# Antibody Fv substitutions against a Tissierellia glutaredoxin

The target is a glutaredoxin family protein from Tissierellia bacterium: MKKILIYSANSCSNCTAAKEYIKEKGYDYEEKNVSLDPEAKKELIGMGYMKVPVIMIDDDVVVGFNKSKLDELL

Starting Fv, with heavy chain (HC) and light chain (LC) each numbered sequentially: VH: EVQLVQSGAEVKKPGESLKISCQSSGYDDDFVFDGWVRQMPGKGLEWMGIIDESYGILRYSPSFQGQVTISADKSISTAYLQWSSLKASDTAMYYCVRQWFIESDKPEGYWGQGTLVTVSS VL: AIQLTQSPSSLSASVGDRVTITCRASQGDNYDVAWYQQKPGKAPKLLIYDNYILDSGVPSRFSGSGSGTDFTLTISSLQPEDFATYYCQQEDKLLSTFGGGTKVEIK

In silico complex, binder last:
Amino acid sequence: MKKILIYSANSCSNCTAAKEYIKEKGYDYEEKNVSLDPEAKKELIGMGYMKVPVIMIDDDVVVGFNKSKLDELL
Amino acid sequence: EVQLVQSGAEVKKPGESLKISCQSSGYDDDFVFDGWVRQMPGKGLEWMGIIDESYGILRYSPSFQGQVTISADKSISTAYLQWSSLKASDTAMYYCVRQWFIESDKPEGYWGQGTLVTVSS
Amino acid sequence: AIQLTQSPSSLSASVGDRVTITCRASQGDNYDVAWYQQKPGKAPKLLIYDNYILDSGVPSRFSGSGSGTDFTLTISSLQPEDFATYYCQQEDKLLSTFGGGTKVEIK
Repeated sequence: MKKILIYSANSCSNCTAAKEYIKEKGYDYEEKNVSLDPEAKKELIGMGYMKVPVIMIDDDVVVGFNKSKLDELL
Repeated sequence: EVQLVQSGAEVKKPGESLKISCQSSGYDDDFVFDGWVRQMPGKGLEWMGIIDESYGILRYSPSFQGQVTISADKSISTAYLQWSSLKASDTAMYYCVRQWFIESDKPEGYWGQGTLVTVSS
Repeated sequence: AIQLTQSPSSLSASVGDRVTITCRASQGDNYDVAWYQQKPGKAPKLLIYDNYILDSGVPSRFSGSGSGTDFTLTISSLQPEDFATYYCQQEDKLLSTFGGGTKVEIK
């Protein structure tokens, strides 16, 4: 079972699309919303990212809603 | 709409101190940082560093670490860039930038009008 | 650290010309680029983000393309107001670098 974590924000249409796509493919995910969770914001920034969504799939990272990259990893 | 208004142009001598400011207005939902960008005369753009006082985040580009101080006062929506001892090589235009997390259907951020700092004998 | 190399550093063109500017990242991966236009004495203005997407109000003669390490800004028919300096910037990392800029001048 793949471990999926999505960093998201409020007013993020690509975050919504990514969550829907991942669910559609039959996977569950954990979500950390940087608009609501200061620690999630610190985590994302500590890794050097300033764009959402950031999708962690086990040890791999997909930045943005990139369907072809997601298809490779799921 | 977010607007960033920077303090006025400065003419200084080497060795003097200086603190310039950038005050934002408008809503600030979902932004990430107040940042500073240097542009030396006739040269390109260089990120200097970023601050988010609410989350205790302060980060400098390596070439600017120890060269300037970035600070903010969230209560008045103002970011600052400060030198304790100016050099002639600090002559440049300085922009503030307010950024938020980028998604495909949103613009990257807002820029101030710039503050020209001239350091000469 | 990621370095962005723009080519050319300057070019001369006439109104109506097709102009192509390239930006090469030193490392490929999950990085998208933004393109900015800057006129003398003004702050940079965002043109394109996420490699391809025009910012609001940007004329359709501007387009972006590319992936991986190679990115391109194209102006299909240069207008008088397009004489400016253009910068690419990597979007996906904090404190990313800007490209060195490409100055587009009147021939």

All structures and binding changes here are computed predictions, not measurements.

## HC K106Y/LC D32E

In the starting design, HC K106 has no consistent target contact, while LC D32 forms a salt bridge with target K51. With tyrosine and glutamate in their places, predicted binding is about the same, so the start remains the current lead. HC Y106 finds no partner and LC E32 keeps the bridge, suggesting that either acid can reach the lysine.

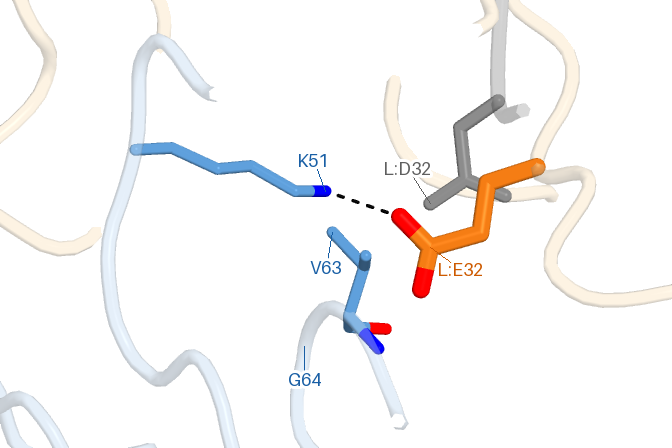
LC D32E near target K51, V63 and G64, with the old side chain gray, the new one orange and target residues blue. Here and below, any dashes link polar atoms that lie close in one sampled model; only those that persist from model to model count as bonds in the text.

## LC D50Q

LC D50 makes a second salt bridge to target K51. Swapping it for glutamine leaves the modelled interface about as good, and the lead stands. LC Q50 only grazes target N14 and K51. The bridge may be dispensable because LC D32 still offsets the lysine's charge.

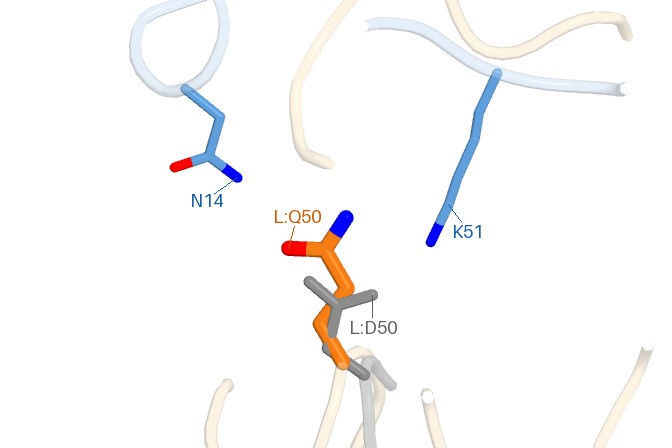
LC D50Q with target N14 and K51.

## HC E103S

HC E103, in CDR-H3, brushes target S11, C12 and V52. The serine candidate is predicted to bind much like the lead and is not kept. HC S103 rests against target C12, HC S104 gains a hydrogen bond to the target N14 backbone, and HC F31 reaches target V34. LC K93 loses target Y49, however, so gains and losses may cancel.

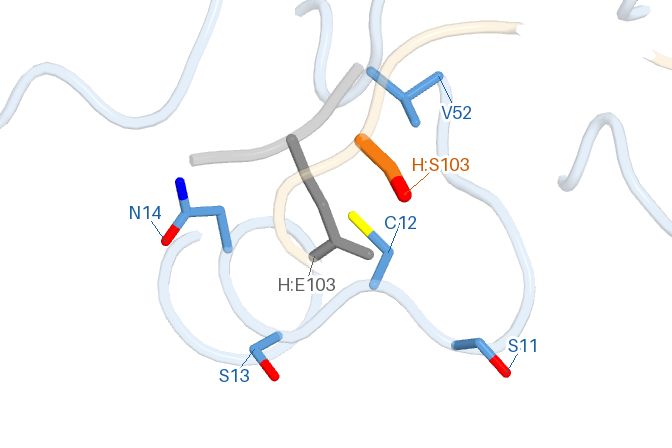
HC E103S beside target S11, C12, S13, N14 and V52.

## LC N30D/LC D50Q

This candidate combines aspartate at LC N30, which lightly touches target V61, V63 and K69, with glutamine at LC D50, the partner of target K51. By the model, it is about as likely to bind, and the lead is unchanged. LC D30 stays marginal, forming no salt bridge with target K69. LC Q50 trades its bridge for a hydrogen bond to target N14, perhaps an even exchange.

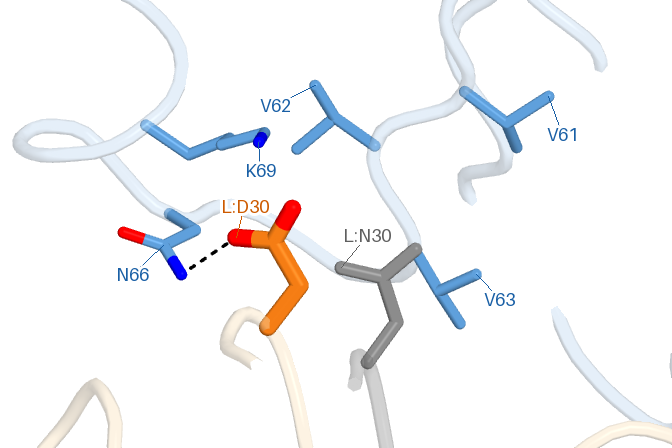
LC N30D near target V61, V62, V63, N66 and K69.

## LC S96L

LC S96, in CDR-L3, makes no regular contact with the target. With leucine there, the modelled interface improves, and this candidate becomes the current lead. LC L96 has no regular contact either, but HC D105 now lies against target S13 and hydrogen bonds to its backbone. The effect looks indirect, possibly through firmer support of the neighbouring loops.

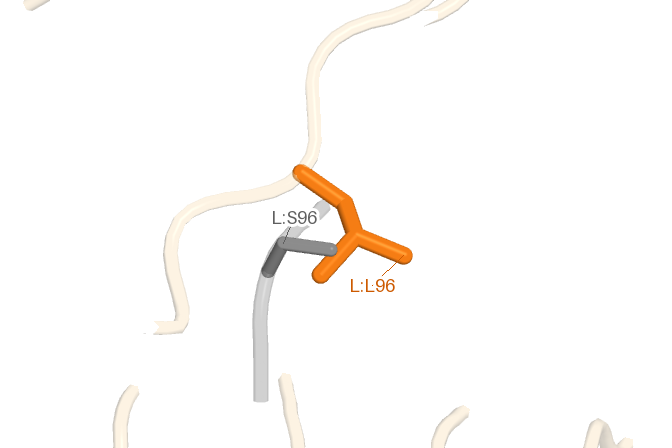
LC S96L, with no target residue close enough to draw.

## HC F101L/HC E103P/HC P107E/LC K93R

In the current lead, HC F101 nestles among target K41, L44, I45, M50, K51 and V52. HC E103 now contacts target A9 and V34, hydrogen bonds to S35 and pairs with K41. HC P107 has no steady partner, and LC K93 leans on target Y49. The candidate is predicted to bind worse and is dropped.

HC L101 retains only target M50 and K51, HC P103 meets only K51, and LC R93 hydrogen bonds to target Y49. HC I102 also loses its backbone hydrogen bond to target V52. Proline may distort CDR-H3, though no substitution is isolated.

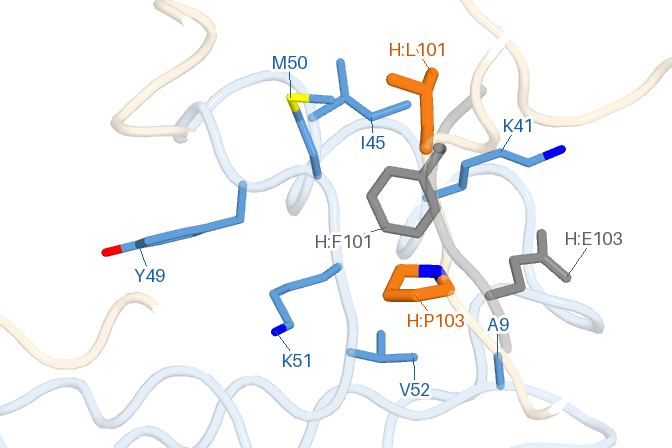
HC F101L/HC E103P among target A9, K41, I45, Y49, M50, K51 and V52.

## HC I57W/HC E103Y/LC D50Y/LC K93I

All four original residues touch the target: HC I57 at I45, HC E103 around S35 and K41, LC D50 at K51, and LC K93 at Y49. This candidate is far less likely to bind, by the model, and is discarded. It cannot be placed reliably, so its contacts are unknown. Three new aromatic side chains could plausibly crowd the interface.

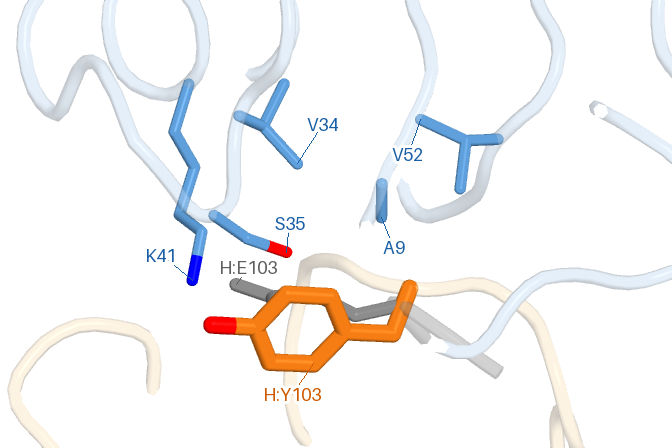
HC E103Y laid onto the earlier design's pose, near target A9, V34, S35, K41 and V52.

## HC Y55N/HC D105Y/LC E91Q/LC K93E

HC Y55 covers target K42 and I45, and HC D105 hydrogen bonds to target S13 and N14. LC E91 skims target G48, while LC K93 contacts target Y49. The modelled interface deteriorates sharply, leaving the lead in place. No trustworthy binding geometry emerges. Removing both an aromatic contact and the aspartate's hydrogen bonds may be too much, but the effects cannot be separated.

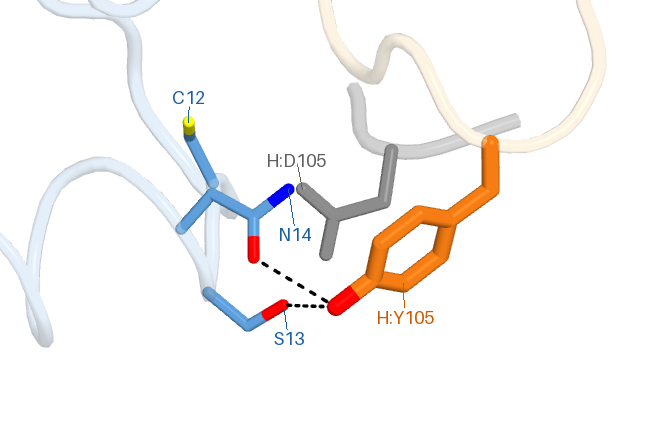
HC D105Y with target C12, S13 and N14.

## HC F33V/HC S104T

HC F33 spans target I45 and M50, whereas HC S104 just reaches target S11. With valine and threonine, the candidate is predicted to bind worse and is set aside. HC V33 keeps only target M50, HC T104 remains peripheral, and CDR-H3 loses contacts with target M50, K51 and V52. The phenyl ring may help brace that loop, although threonine could also contribute.

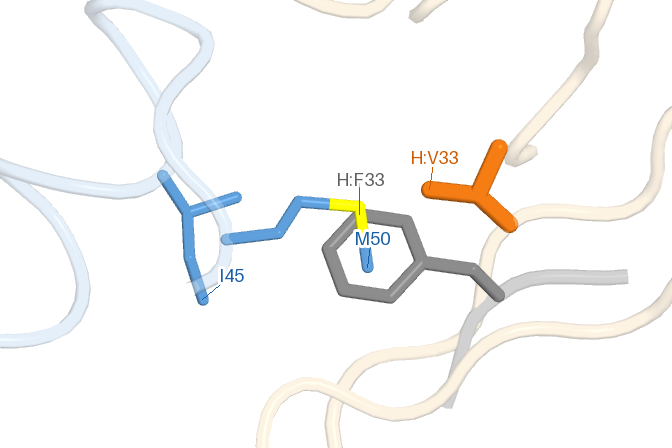
HC F33V next to target I45 and M50.

## HC F101L/HC E103S/LC N30Q/LC Y31N

HC F101 occupies the patch around target L44, I45 and M50, and HC E103 bonds to target S35 and K41. LC N30 has no lasting contact, while LC Y31 lies against target N66 and K69. The candidate is predicted to bind better and takes over as the current lead.

HC L101 holds target M50, K51 and V52. HC S103 hydrogen bonds to the target S11 backbone, and the HC D29 and F31 backbones now engage target K41. LC N31 loses contact, but LC Q30 hydrogen bonds to the backbone of target V61 and V63, a strand its longer amide may reach more easily. Credit is uncertain: HC E103S alone was neutral in the starting design, and HC F101L also appeared in a poorer candidate.

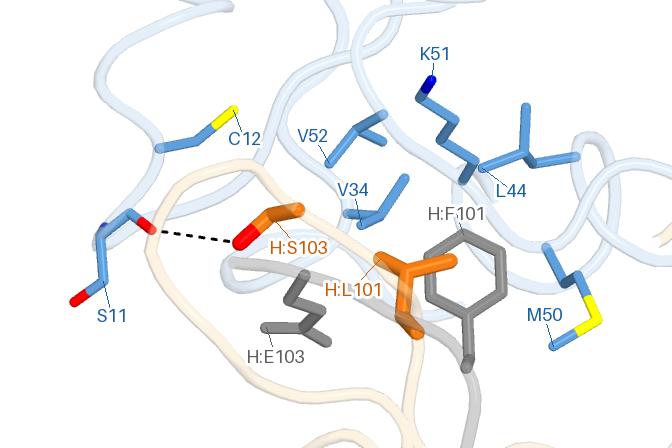
HC F101L/HC E103S near target S11, C12, V34, L44, M50, K51 and V52.

## HC I57M/LC K93Y

HC I57 sits against target I45, and LC K93 now hydrogen bonds to target Y49. Methionine and tyrosine make the candidate less likely to bind, by the model, so neither is kept. HC M57 adds target G46, and LC Y93 touches target Y49 without the hydrogen bond. CDR-H1's bonds to target K41 and HC S104's bond to target S13 also disappear. Added nonpolar contact apparently fails to replace them.

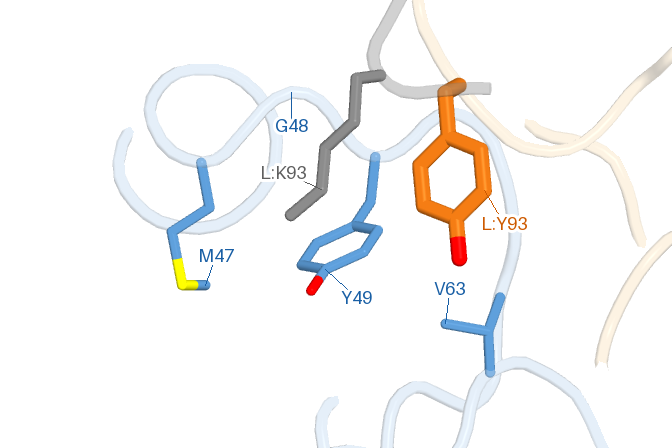
LC K93Y beside target M47, G48, Y49 and V63.

## HC V32Y/LC Q30D/LC D92L/LC L94F

HC V32 contacts target I45, LC Q30 bonds to the target V61 and V63 backbone, and LC L94 covers target G48 and M50. LC D92 has no consistent partner. The modelled interface deteriorates, and the lead holds.

LC F94 adds target I45, but HC Y32 loses it, and LC L92 stays unengaged. LC D30 bonds to target N66 instead of the strand, and CDR-H1's hydrogen bonds to target K41 vanish. Those lost backbone interactions are a plausible cost.

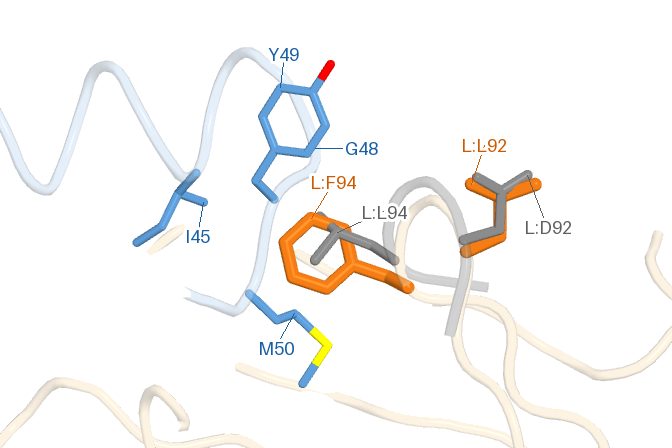
LC L94F/LC D92L near target I45, G48, Y49 and M50.

## HC W100Y/LC E91D

Both original residues adjoin target M50, HC W100 faintly and LC E91 more fully. With tyrosine and aspartate, the candidate is predicted to bind far better and becomes the current lead. Both keep the same contacts, while HC V32 gains target M50 and HC D29 loses its bond to target K41. Smaller side chains might let the loops settle around the methionine, but the contacts explain neither the size of the gain nor which substitution drives it.

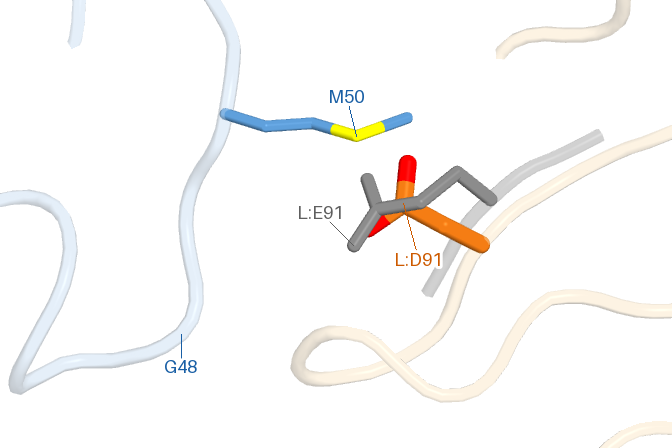
LC E91D with target G48 and M50.

## HC Y55D

HC Y55 lies across target K41, K42 and I45 on a helix. Aspartate here is predicted to bind worse and is not adopted. HC D55 forms a salt bridge with target K41 and still touches K42, but gives up I45. HC V32 also loses target M50. An exposed charge pair probably offers less than a ring covering isoleucine and the lysines' hydrocarbon stems.

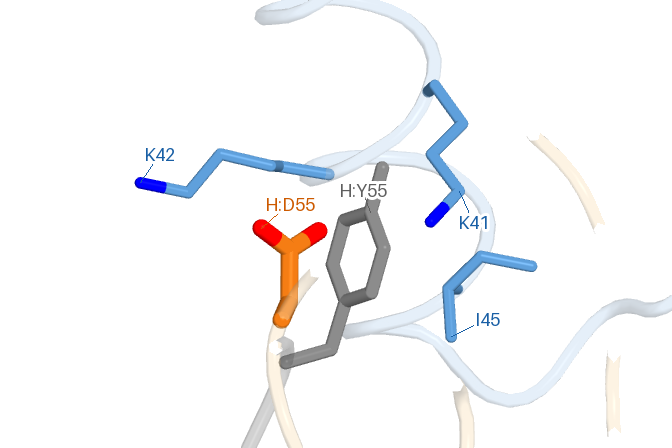
HC Y55D against target K41, K42 and I45.

## HC F33L

HC F33 contacts only target M50 in the current lead. On changing it to leucine, the modelled interface deteriorates greatly, and phenylalanine stays. HC L33 still touches target M50, although LC D91 no longer does. That small contact change hardly explains the drop. As the valine candidate also suggests, the ring may support the surrounding loops, and aromatic rings often pair well with methionine.

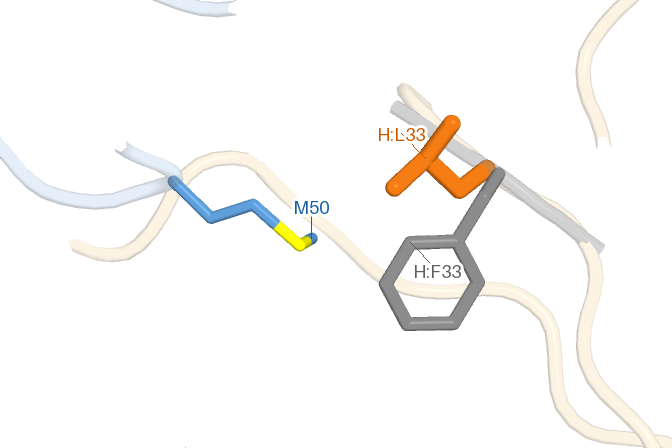
HC F33L beside target M50.

## HC D52E/HC L58I

Neither HC D52 nor HC L58, both in CDR-H2, touches the target consistently. The glutamate and isoleucine candidate is less likely to bind, by the model, and is rejected. HC E52 reaches target I45, HC I58 stays unengaged, and HC S103 loses its hydrogen bond to target S11. A carboxylate beside a nonpolar side chain may be unfavourable, though either substitution could be responsible.

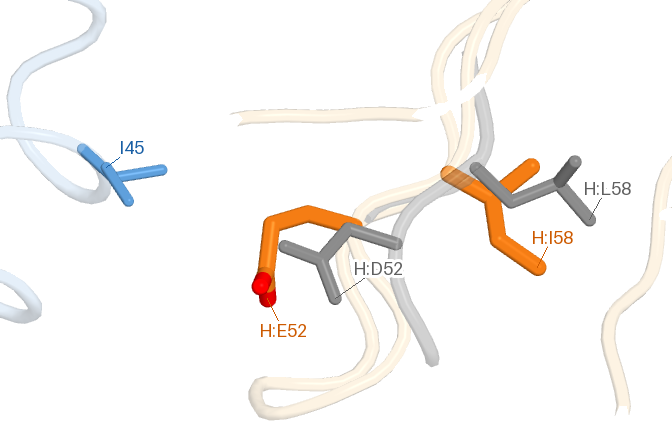
HC D52E/HC L58I near target I45.

## The final design and what the target wants

The best design carries HC W100Y/HC F101L/HC E103S/LC N30Q/LC Y31N/LC E91D/LC S96L. It is predicted to bind far better than the start, with a confidently modelled interface.

Final sequences: VH: EVQLVQSGAEVKKPGESLKISCQSSGYDDDFVFDGWVRQMPGKGLEWMGIIDESYGILRYSPSFQGQVTISADKSISTAYLQWSSLKASDTAMYYCVRQYLISSDKPEGYWGQGTLVTVSS VL: AIQLTQSPSSLSASVGDRVTITCRASQGDQNDVAWYQQKPGKAPKLLIYDNYILDSGVPSRFSGSGSGTDFTLTISSLQPEDFATYYCQQDDKLLLTFGGGTKVEIK

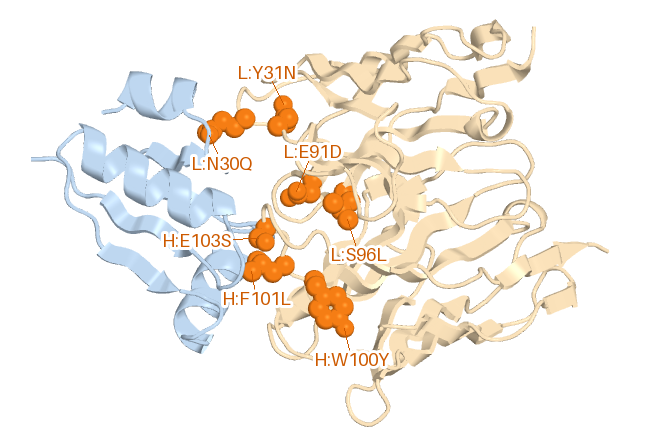
The final complex, with the target pale blue, the binder pale orange and side chains that differ from the start as orange spheres.

The predictions favor a largely nonpolar enclosure of target M50, built from HC V32, F33, L101 and I102 with LC L94 and L96. HC 33 does best as phenylalanine, and the smaller HC Y100 and LC D91 are favored as a pair. Along the target's K41 to I45 helix, the preferred cover is aromatic HC Y55 with aliphatic HC V32 and I57.

Around this core, the favored design hydrogen bonds to the target backbone. HC I102 pairs with target M50 and V52, the small polar HC S103, S104 and D105 engage target S11 through N14, and LC Q30 reaches target V61 and V63. LC K93 adds a hydrogen bond to target Y49. Acidic LC D32 and D50 meet target K51, though one acid appears sufficient in the starting design, and LC D29 pairs with target K69.

The predictions argue against shrinking HC F33, trading the HC Y55 ring for a charge, or making several bulky substitutions at once where backbone hydrogen bonds may be disturbed.